# A minibinder against a TIGR00725 family protein

The surface that this binder covered was a mostly helical patch on a TIGR00725 family protein from Deferribacterales, bordered by loops. It mixed exposed aromatic and aliphatic side chains with small residues, and had charged groups around its rim. The 63-residue binder met it mainly through its second and third helices.

Target sequence: MKTVSIIGQSIYNEEICQIAETTGEIMAQKGYAVTTGGLSGVMEYALKGAKNYNGITIGIIPSYNKNDANKYCDIIIPTGLNHARNILVVSSGDIVISIGGEFGTVSEIAIALKMNKPLYSYKSPFDHKNNFLDKYQFLQTIRAL

Starting binder: MVYEELLPELPEEDRDALAFALRLHADDPDSEEIQEAIASGSRNYIRRHPGLNSPAARRILAQ

Here is the predicted structure of the unmutated complex.
Amino acid sequence: MKTVSIIGQSIYNEEICQIAETTGEIMAQKGYAVTTGGLSGVMEYALKGAKNYNGITIGIIPSYNKNDANKYCDIIIPTGLNHARNILVVSSGDIVISIGGEFGTVSEIAIALKMNKPLYSYKSPFDHKNNFLDKYQFLQTIRAL
Amino acid sequence: MVYEELLPELPEEDRDALAFALRLHADDPDSEEIQEAIASGSRNYIRRHPGLNSPAARRILAQ
């Protein structure tokens, strides 16, 4: 089974979280399992989107306590690794999609680039060849994966 | 590195995130991808936070 890792900001923003939900929907419809950091914001809405289409969802969370995961995780992996758990989030994906973000997202993008993962971003804090500023171009690209 | 001088100026969550990126860099100092992610991310962060105007922030923007 193919897996996509969806990363991005933990803080709610209506546009960013709507795009995360739509991205999760698209990837679940394409048969991908969806993995995130299992918490709030992009990590939550991407899994919500996947569940709208009966996708398999995985939350790799920074703490030891499964109860810290958002309600859309089918499989919860409590790591106790804090920010280091981002290595597991990124490495588990066949594709990495980043949506918005701040410094937390920077480390995950660096890991994806180091591992030579296919990487697609919407409004990433790091400008790279597949970083989109237009949501319709971004979503069109995601649908064609 | 100038990015280490930025750390004490950041809120805890952002400080921990940058510190982790710097540890990735320390483990692979020749990775141009990690170097550029830190540089670009830091410049964009500083631009979004105009109150962050220390000597370290100004040097990062000047790069």

All structures and binding outcomes described here came from computational prediction, and none was measured.

At the start, the binder's helix 2 lay against target I87, F103, G104, S107 and I111, while helix 3 reached target F103, L113, K114, P125 and F126. Each variant was built on the best design up to that point, the working design, and compared with it.

## The two helices and their flanking loops

The first variant was S42V+H49N. Binder S42, on helix 3, only grazed target F103, and H49, in a loop, had no lasting contact. Predicted binding held steady, and the working design was kept. V42 packed against F103 and N49 stayed clear of the target, but binder L10 lost its hold on F103, so one contact may simply have replaced another.

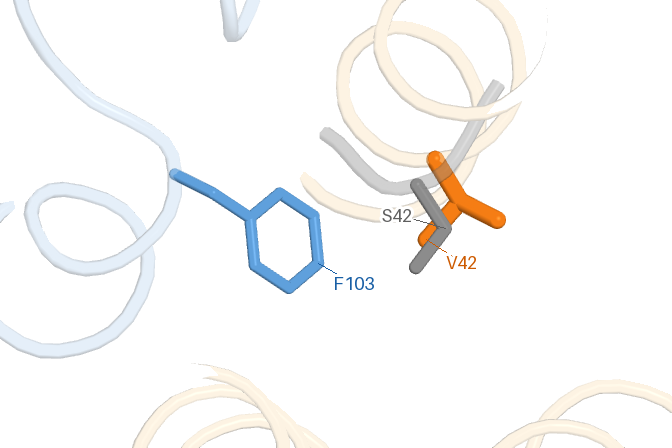
S42V beside target F103, with the old side chain in gray, the new one in orange and the target in blue. Throughout, dashed lines are the polar contacts of just the one model drawn; the discussion ignores those that don't recur across predictions.

In E13L+L24Y+A37W, binder E13 had brushed target H83, L24 had packed against I111, and A37 against F126. Predicted affinity fell sharply, and the model could no longer place the binder reliably. Large aromatic rings at two positions already touching the target may have propped the surfaces apart, though no single substitution could be blamed.

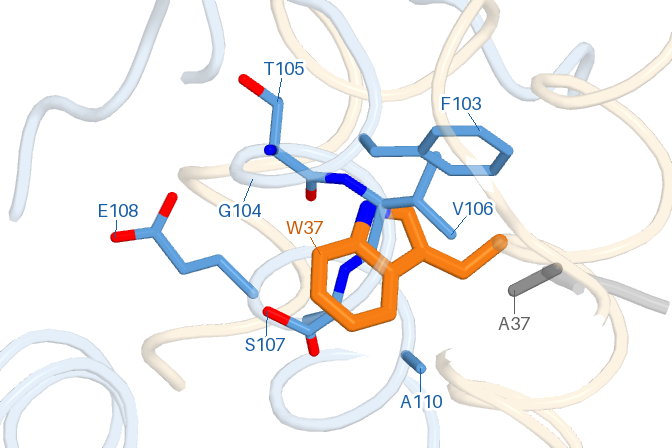
A37W, with the variant laid onto the earlier design's pose, near target F103, V106, S107 and A110.

N44F replaced a helix 3 residue that hydrogen-bonded to the backbone of target P125. According to the prediction, the binder became no better or worse at holding the target, and N44 was retained. The new ring packed against P125, as aromatics often do with proline, apparently making up for the hydrogen bond.

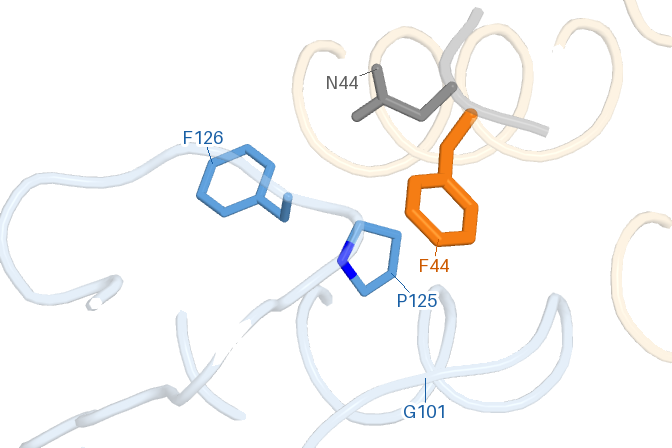
N44F with target G101, P125 and F126.

L10I+D28A+R48M altered binder L10, which rested on target F103, along with D28, just within reach of K114, and R48, which skimmed G101 and P125. The modelled complex showed impaired binding and had no dependable pose. Losing two charges at the rim could have mattered, as could the different branching of isoleucine.

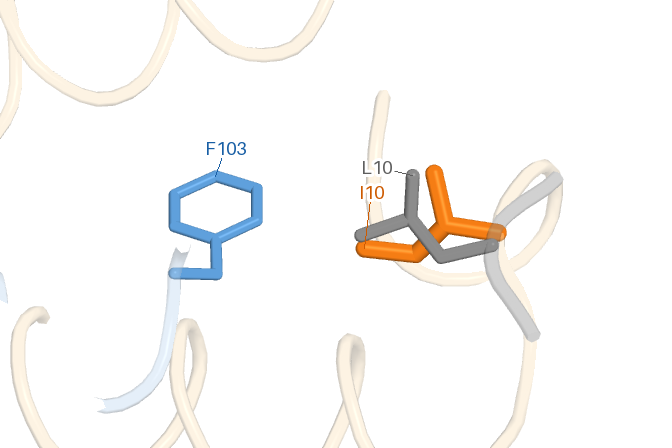
L10I next to target F103.

A21R changed a helix 2 alanine that lay in light contact with target S107. Of the two, the working design was by far the better predicted binder, and the variant found no convincing pose. Arginine probably brought a long, charged side chain into an enclosed spot with nothing to pair with its charge.

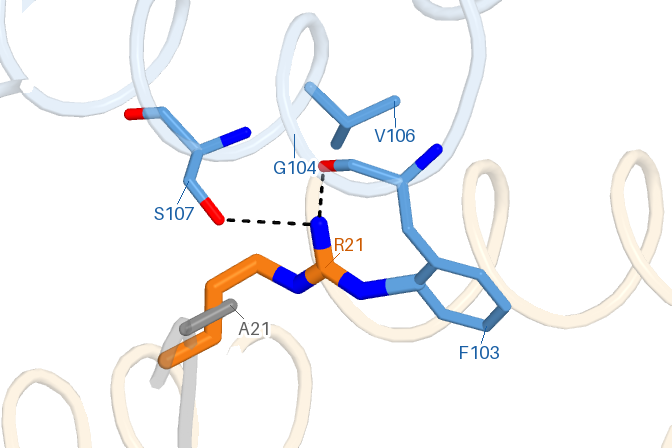
A21R among target F103, G104, V106 and S107.

L24V+G41A shortened the binder leucine on target I111 and added a methyl group to G41, which lay close to F103 and P125. The pair was binding-neutral in the prediction and was not carried forward. V24 packed against A110 and I111, and A41 against V106 and P125. Binder A21, I34 and Y45 gained contacts with target S107, A110 and E102 respectively, while E33 left L113. The interface seemed able to absorb these small nonpolar changes without profiting from them.

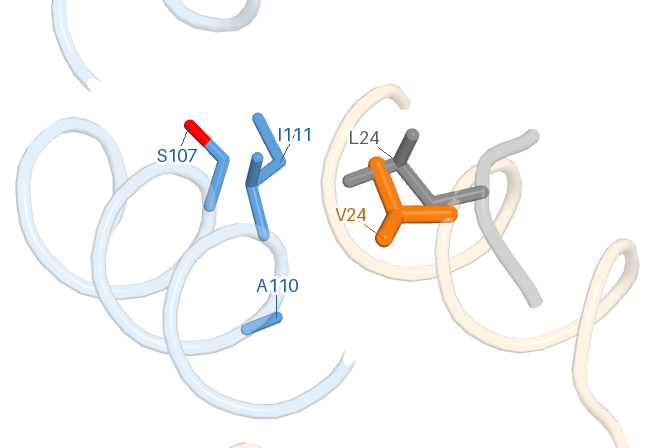
L24V with target S107, A110 and I111.

L10Y+L24F+N44S changed the binder residues that met target F103, I111 and the P125 backbone, respectively. Predicted binding was much lower, and no pose could be trusted. This was another failure involving an aromatic at position 24, which suggested limited room there, although the accompanying substitutions left that unproven.

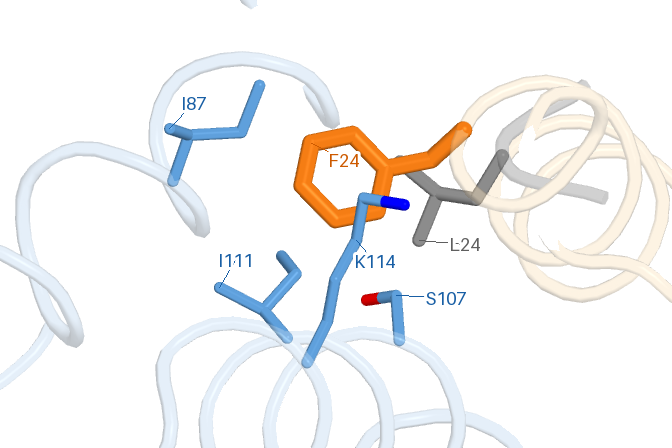
L24F with target I87, S107, I111 and K114.

## Helix 3 and the edges of the patch

Q35K+G51K placed lysines at two binder positions, one in helix 3 and one in a loop, that had no persistent contact with the target. Predicted affinity increased, and this variant became the working design. Neither lysine made a lasting contact either, so the contacts did not explain the gain.

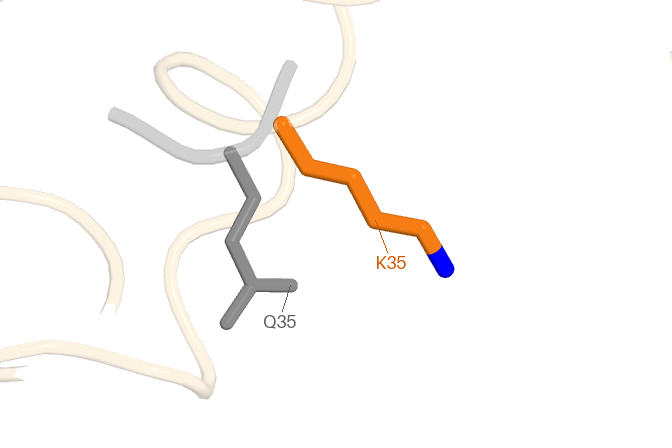
Q35K, with no target residue close enough to be drawn.

A37I+S40A+S42L came next. In the new working design, binder A37 lightly touched target I109, L113, F126 and D127; S40 lay against D127 and hydrogen-bonded to its backbone; and S42 grazed F103. According to the prediction, the binder became much worse at holding the target, with no reliable placement. Isoleucine may have crowded position 37, as tryptophan may have done earlier, and A40 had no hydroxyl for hydrogen bonding.

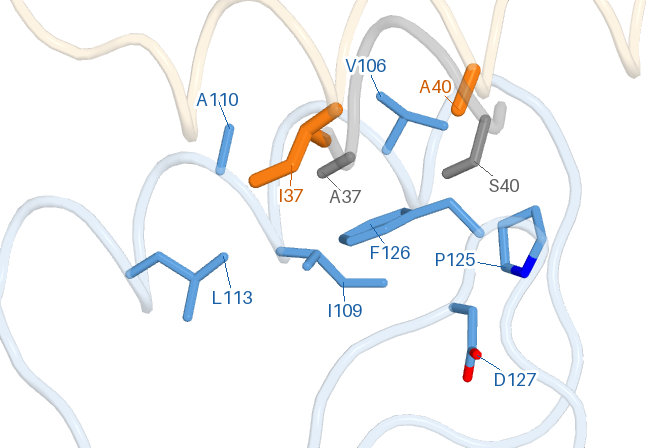
A37I and S40A near target L113, P125, F126 and D127.

In D16S+E36N+G41P, binder D16 had packed against target H83, E36 had sat against the like-charged D127, and G41 had skirted F103, P125 and F126. The modelled complex showed severely impaired binding and no settled pose. Removing an acid from beside D127 might have helped, but proline lacks the amide hydrogen that a helix needs, and a distorted helix 3 could have outweighed any benefit.

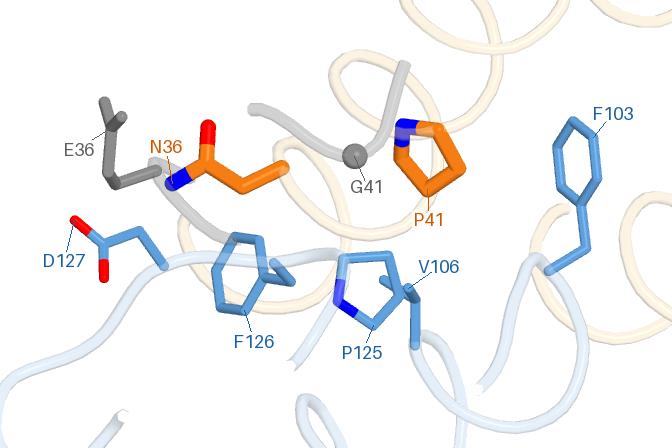
G41P and E36N with target F103, V106, P125, F126 and D127.

## The nonpolar center and its surroundings

L24E+S42F replaced the binder leucine now lying against target A110, I111 and K114, and the serine at the fringe of F103. The working design was the far better predicted binder, and the variant could not be positioned with confidence. Although K114 was nearby, glutamate would have pressed a charge against a largely nonpolar surface. The bulk of F42 may also have contributed.

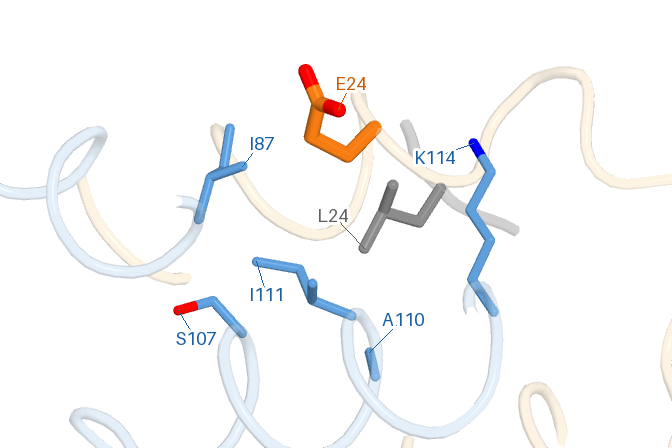
L24E with target I87, S107, A110, I111 and K114.

A21L enlarged the helix 2 alanine, which in this design touched target V106. It was a large gain for predicted binding and was carried forward. L21 packed against both V106 and S107, and the contacts around it shifted: binder A17 moved from target G104 to F103, F20 gained H83 and A84, and L10 and D14 let go of F103. Leucine probably filled space that alanine had left empty. Taken with A21R, this suggested that the site had room for a larger side chain, but one that was nonpolar and fairly compact.

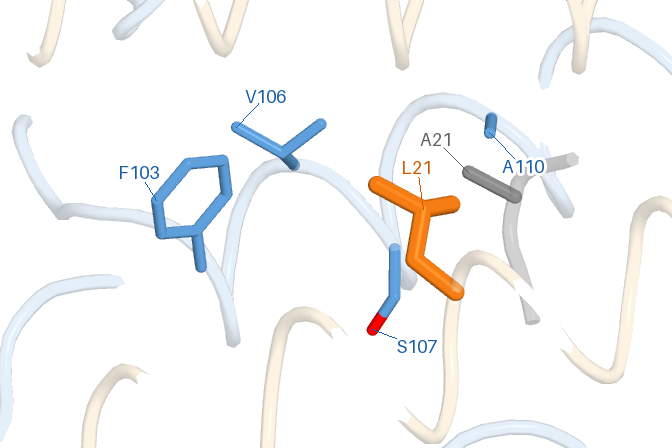
A21L among target F103, V106, S107 and A110.

L10V+E32P+L52I involved binder L10, by now only brushing target F103, and E32 and L52, neither in regular contact with the target. Predicted binding was higher, and the variant became the working design. V10 still only brushed F103, and P32 and I52 stayed out of contact, but binder L24 gained packing against S107. The benefit may have been indirect, since proline is well tolerated near the start of a helix and could have steadied helix 3. The three effects could not be separated.

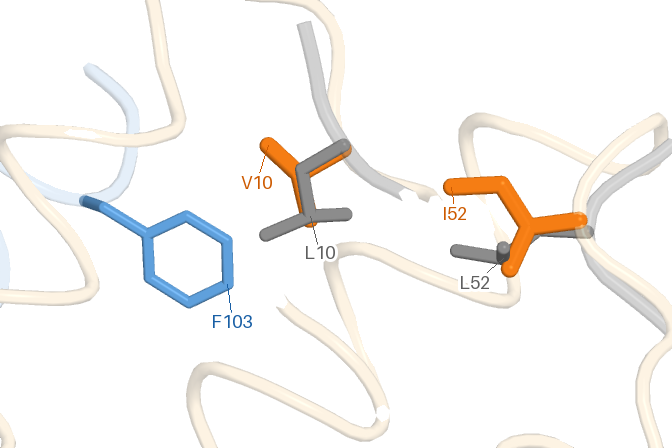
L10V and L52I, with target F103.

L21A+K35D removed the binder leucine from target V106 and S107 and reversed the charge at position 35, which had no stable contact. Predicted affinity dropped steeply. A21 scarcely reached S107, D35 remained out of contact, and a new contact between binder E36 and target F126 did not compensate. The lost leucine was the likely cause, given what A21L had done alone, though D35 may have added to the cost.

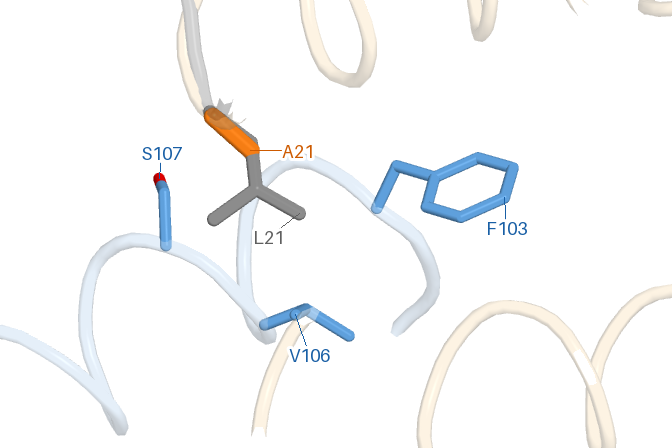
L21A with target F103, V106 and S107.

## The rim at K114 and the surface around F103

D28L replaced a binder loop aspartate that by then formed a salt bridge with target K114. According to the prediction, it made the binder worse at holding the target. L28 packed against K114, but the charge pairing was gone, and binder L24 lost contact with S107. Nonpolar contact with the lysine was apparently a poor exchange for the salt bridge.

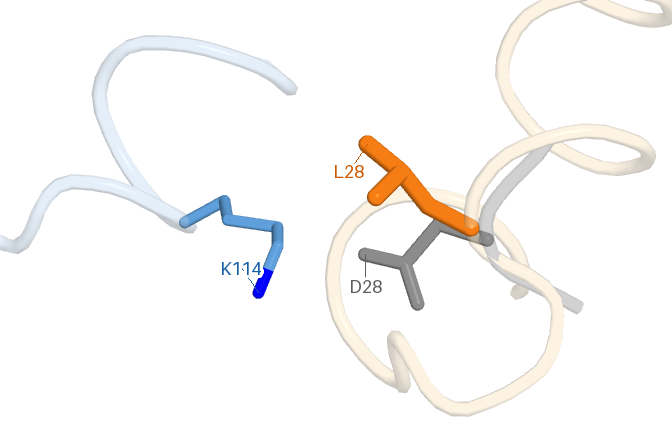
D28L beside target K114.

In V10I+D16N+L18P, binder V10 and D16 had only glancing contacts with target F103 and H83 respectively, whereas L18 packed against F103. The modelled complex showed greatly impaired binding, with no credible pose. The proline was the main suspect, because it both removed a packing side chain and threatened to kink helix 2.

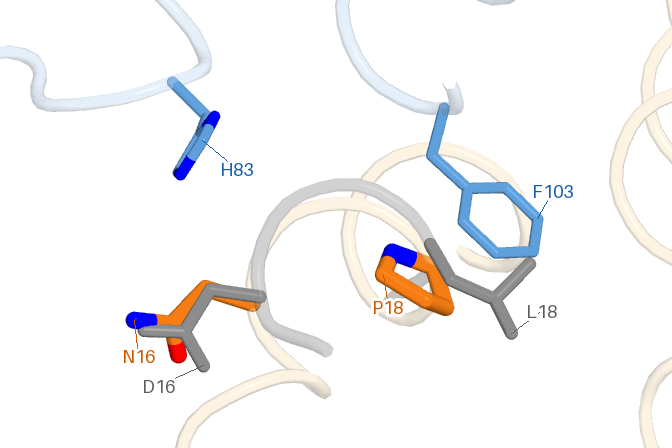
L18P and D16N with target H83 and F103.

G41A+Y45R changed binder G41, loosely bordered by target F103, V106, P125 and F126, and Y45, which lay against E102 and F103. Of the two designs, the working design was predicted to bind far better. A41 packed against F103 and V106, and R45 touched F103 without pairing with E102. Binder D14, E36 and S40 gained contacts with F103, F126 and the P125 backbone, but L21 lost V106, L24 lost S107, and E33 lost K114. G41A had been tolerated in an earlier combination, which pointed toward loss of the tyrosine ring, although alanine may have fitted less well once L21 was present.

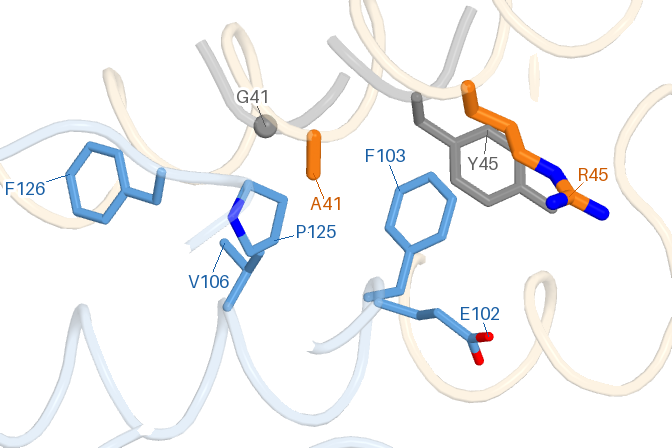
G41A and Y45R with target E102, F103, V106, P125 and F126.

L18S+S42E+Y45A altered binder L18, which packed against target F103, S42, which grazed it, and Y45, which covered both F103 and E102. It was a large loss for predicted binding, leaving no well-defined pose. The substitutions stripped large side chains from around F103 and put an acid near E102, and either could have been costly.

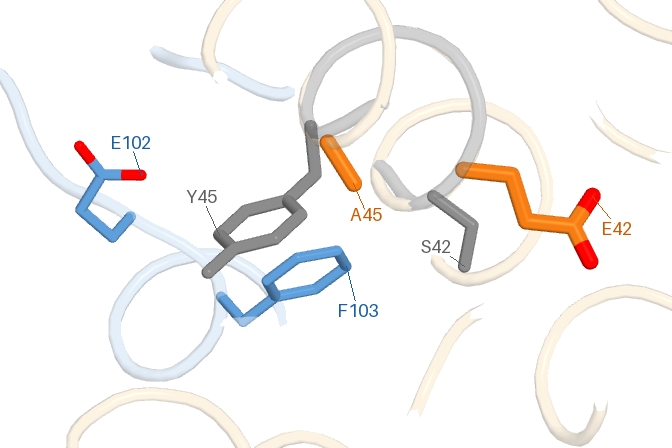
Y45A and S42E with target E102 and F103.

## The complex as a whole

The best design carried L10V+A21L+E32P+Q35K+G51K+L52I. It was predicted to bind far better than the starting binder, and its interface was modelled with confidence.

Final binder: MVYEELLPEVPEEDRDALAFLLRLHADDPDSPEIKEAIASGSRNYIRRHPKINSPAARRILAQ

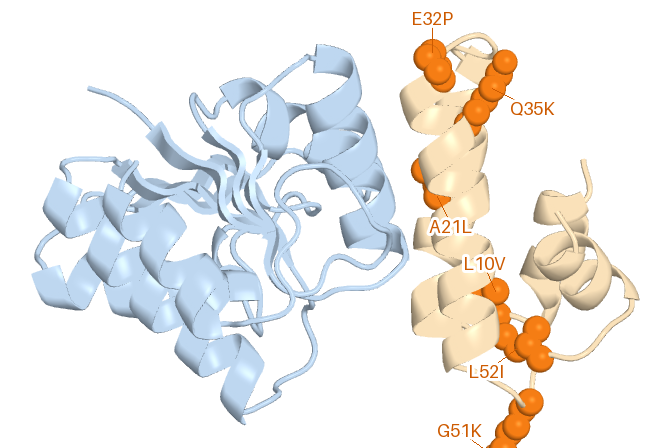
The whole final complex, with the target in pale blue, the binder in pale orange and the side chains that differ from the start as orange spheres.

## What this target wants from a binder

The predictions favored a nonpolar center built on helix 2. The clearest preference was for leucine at binder position 21, against target V106 and S107, where alanine did much less well and arginine failed. Around it, binder F20 covered target H83, A84, I87 and S107, while A17, L18 and Y45 enclosed F103. Position 24, against S107 and I111, suited leucine or, in one combination, valine. On helix 3, the favored designs kept small residues at 37, 40 and 41, facing the region around target F126.

At the rim, the predictions favored an acid at binder position 28 to pair with target K114. In the final model, binder R48 also formed a salt bridge with E102, and E33 lay against L113 and K114. Position 44, beside P125, accepted either a hydrogen-bonding asparagine or a phenylalanine. Substitutions with little or no target contact also improved predicted binding, for reasons that stayed uncertain.

The predictions argued against arginine at binder position 21 and against giving up the salt bridge at 28. Less certainly, because these changes came only in combinations, they disfavored aromatics or an acid at 24, bulk at 37, proline within the helices at 18 or 41, and removal of the tyrosine at 45.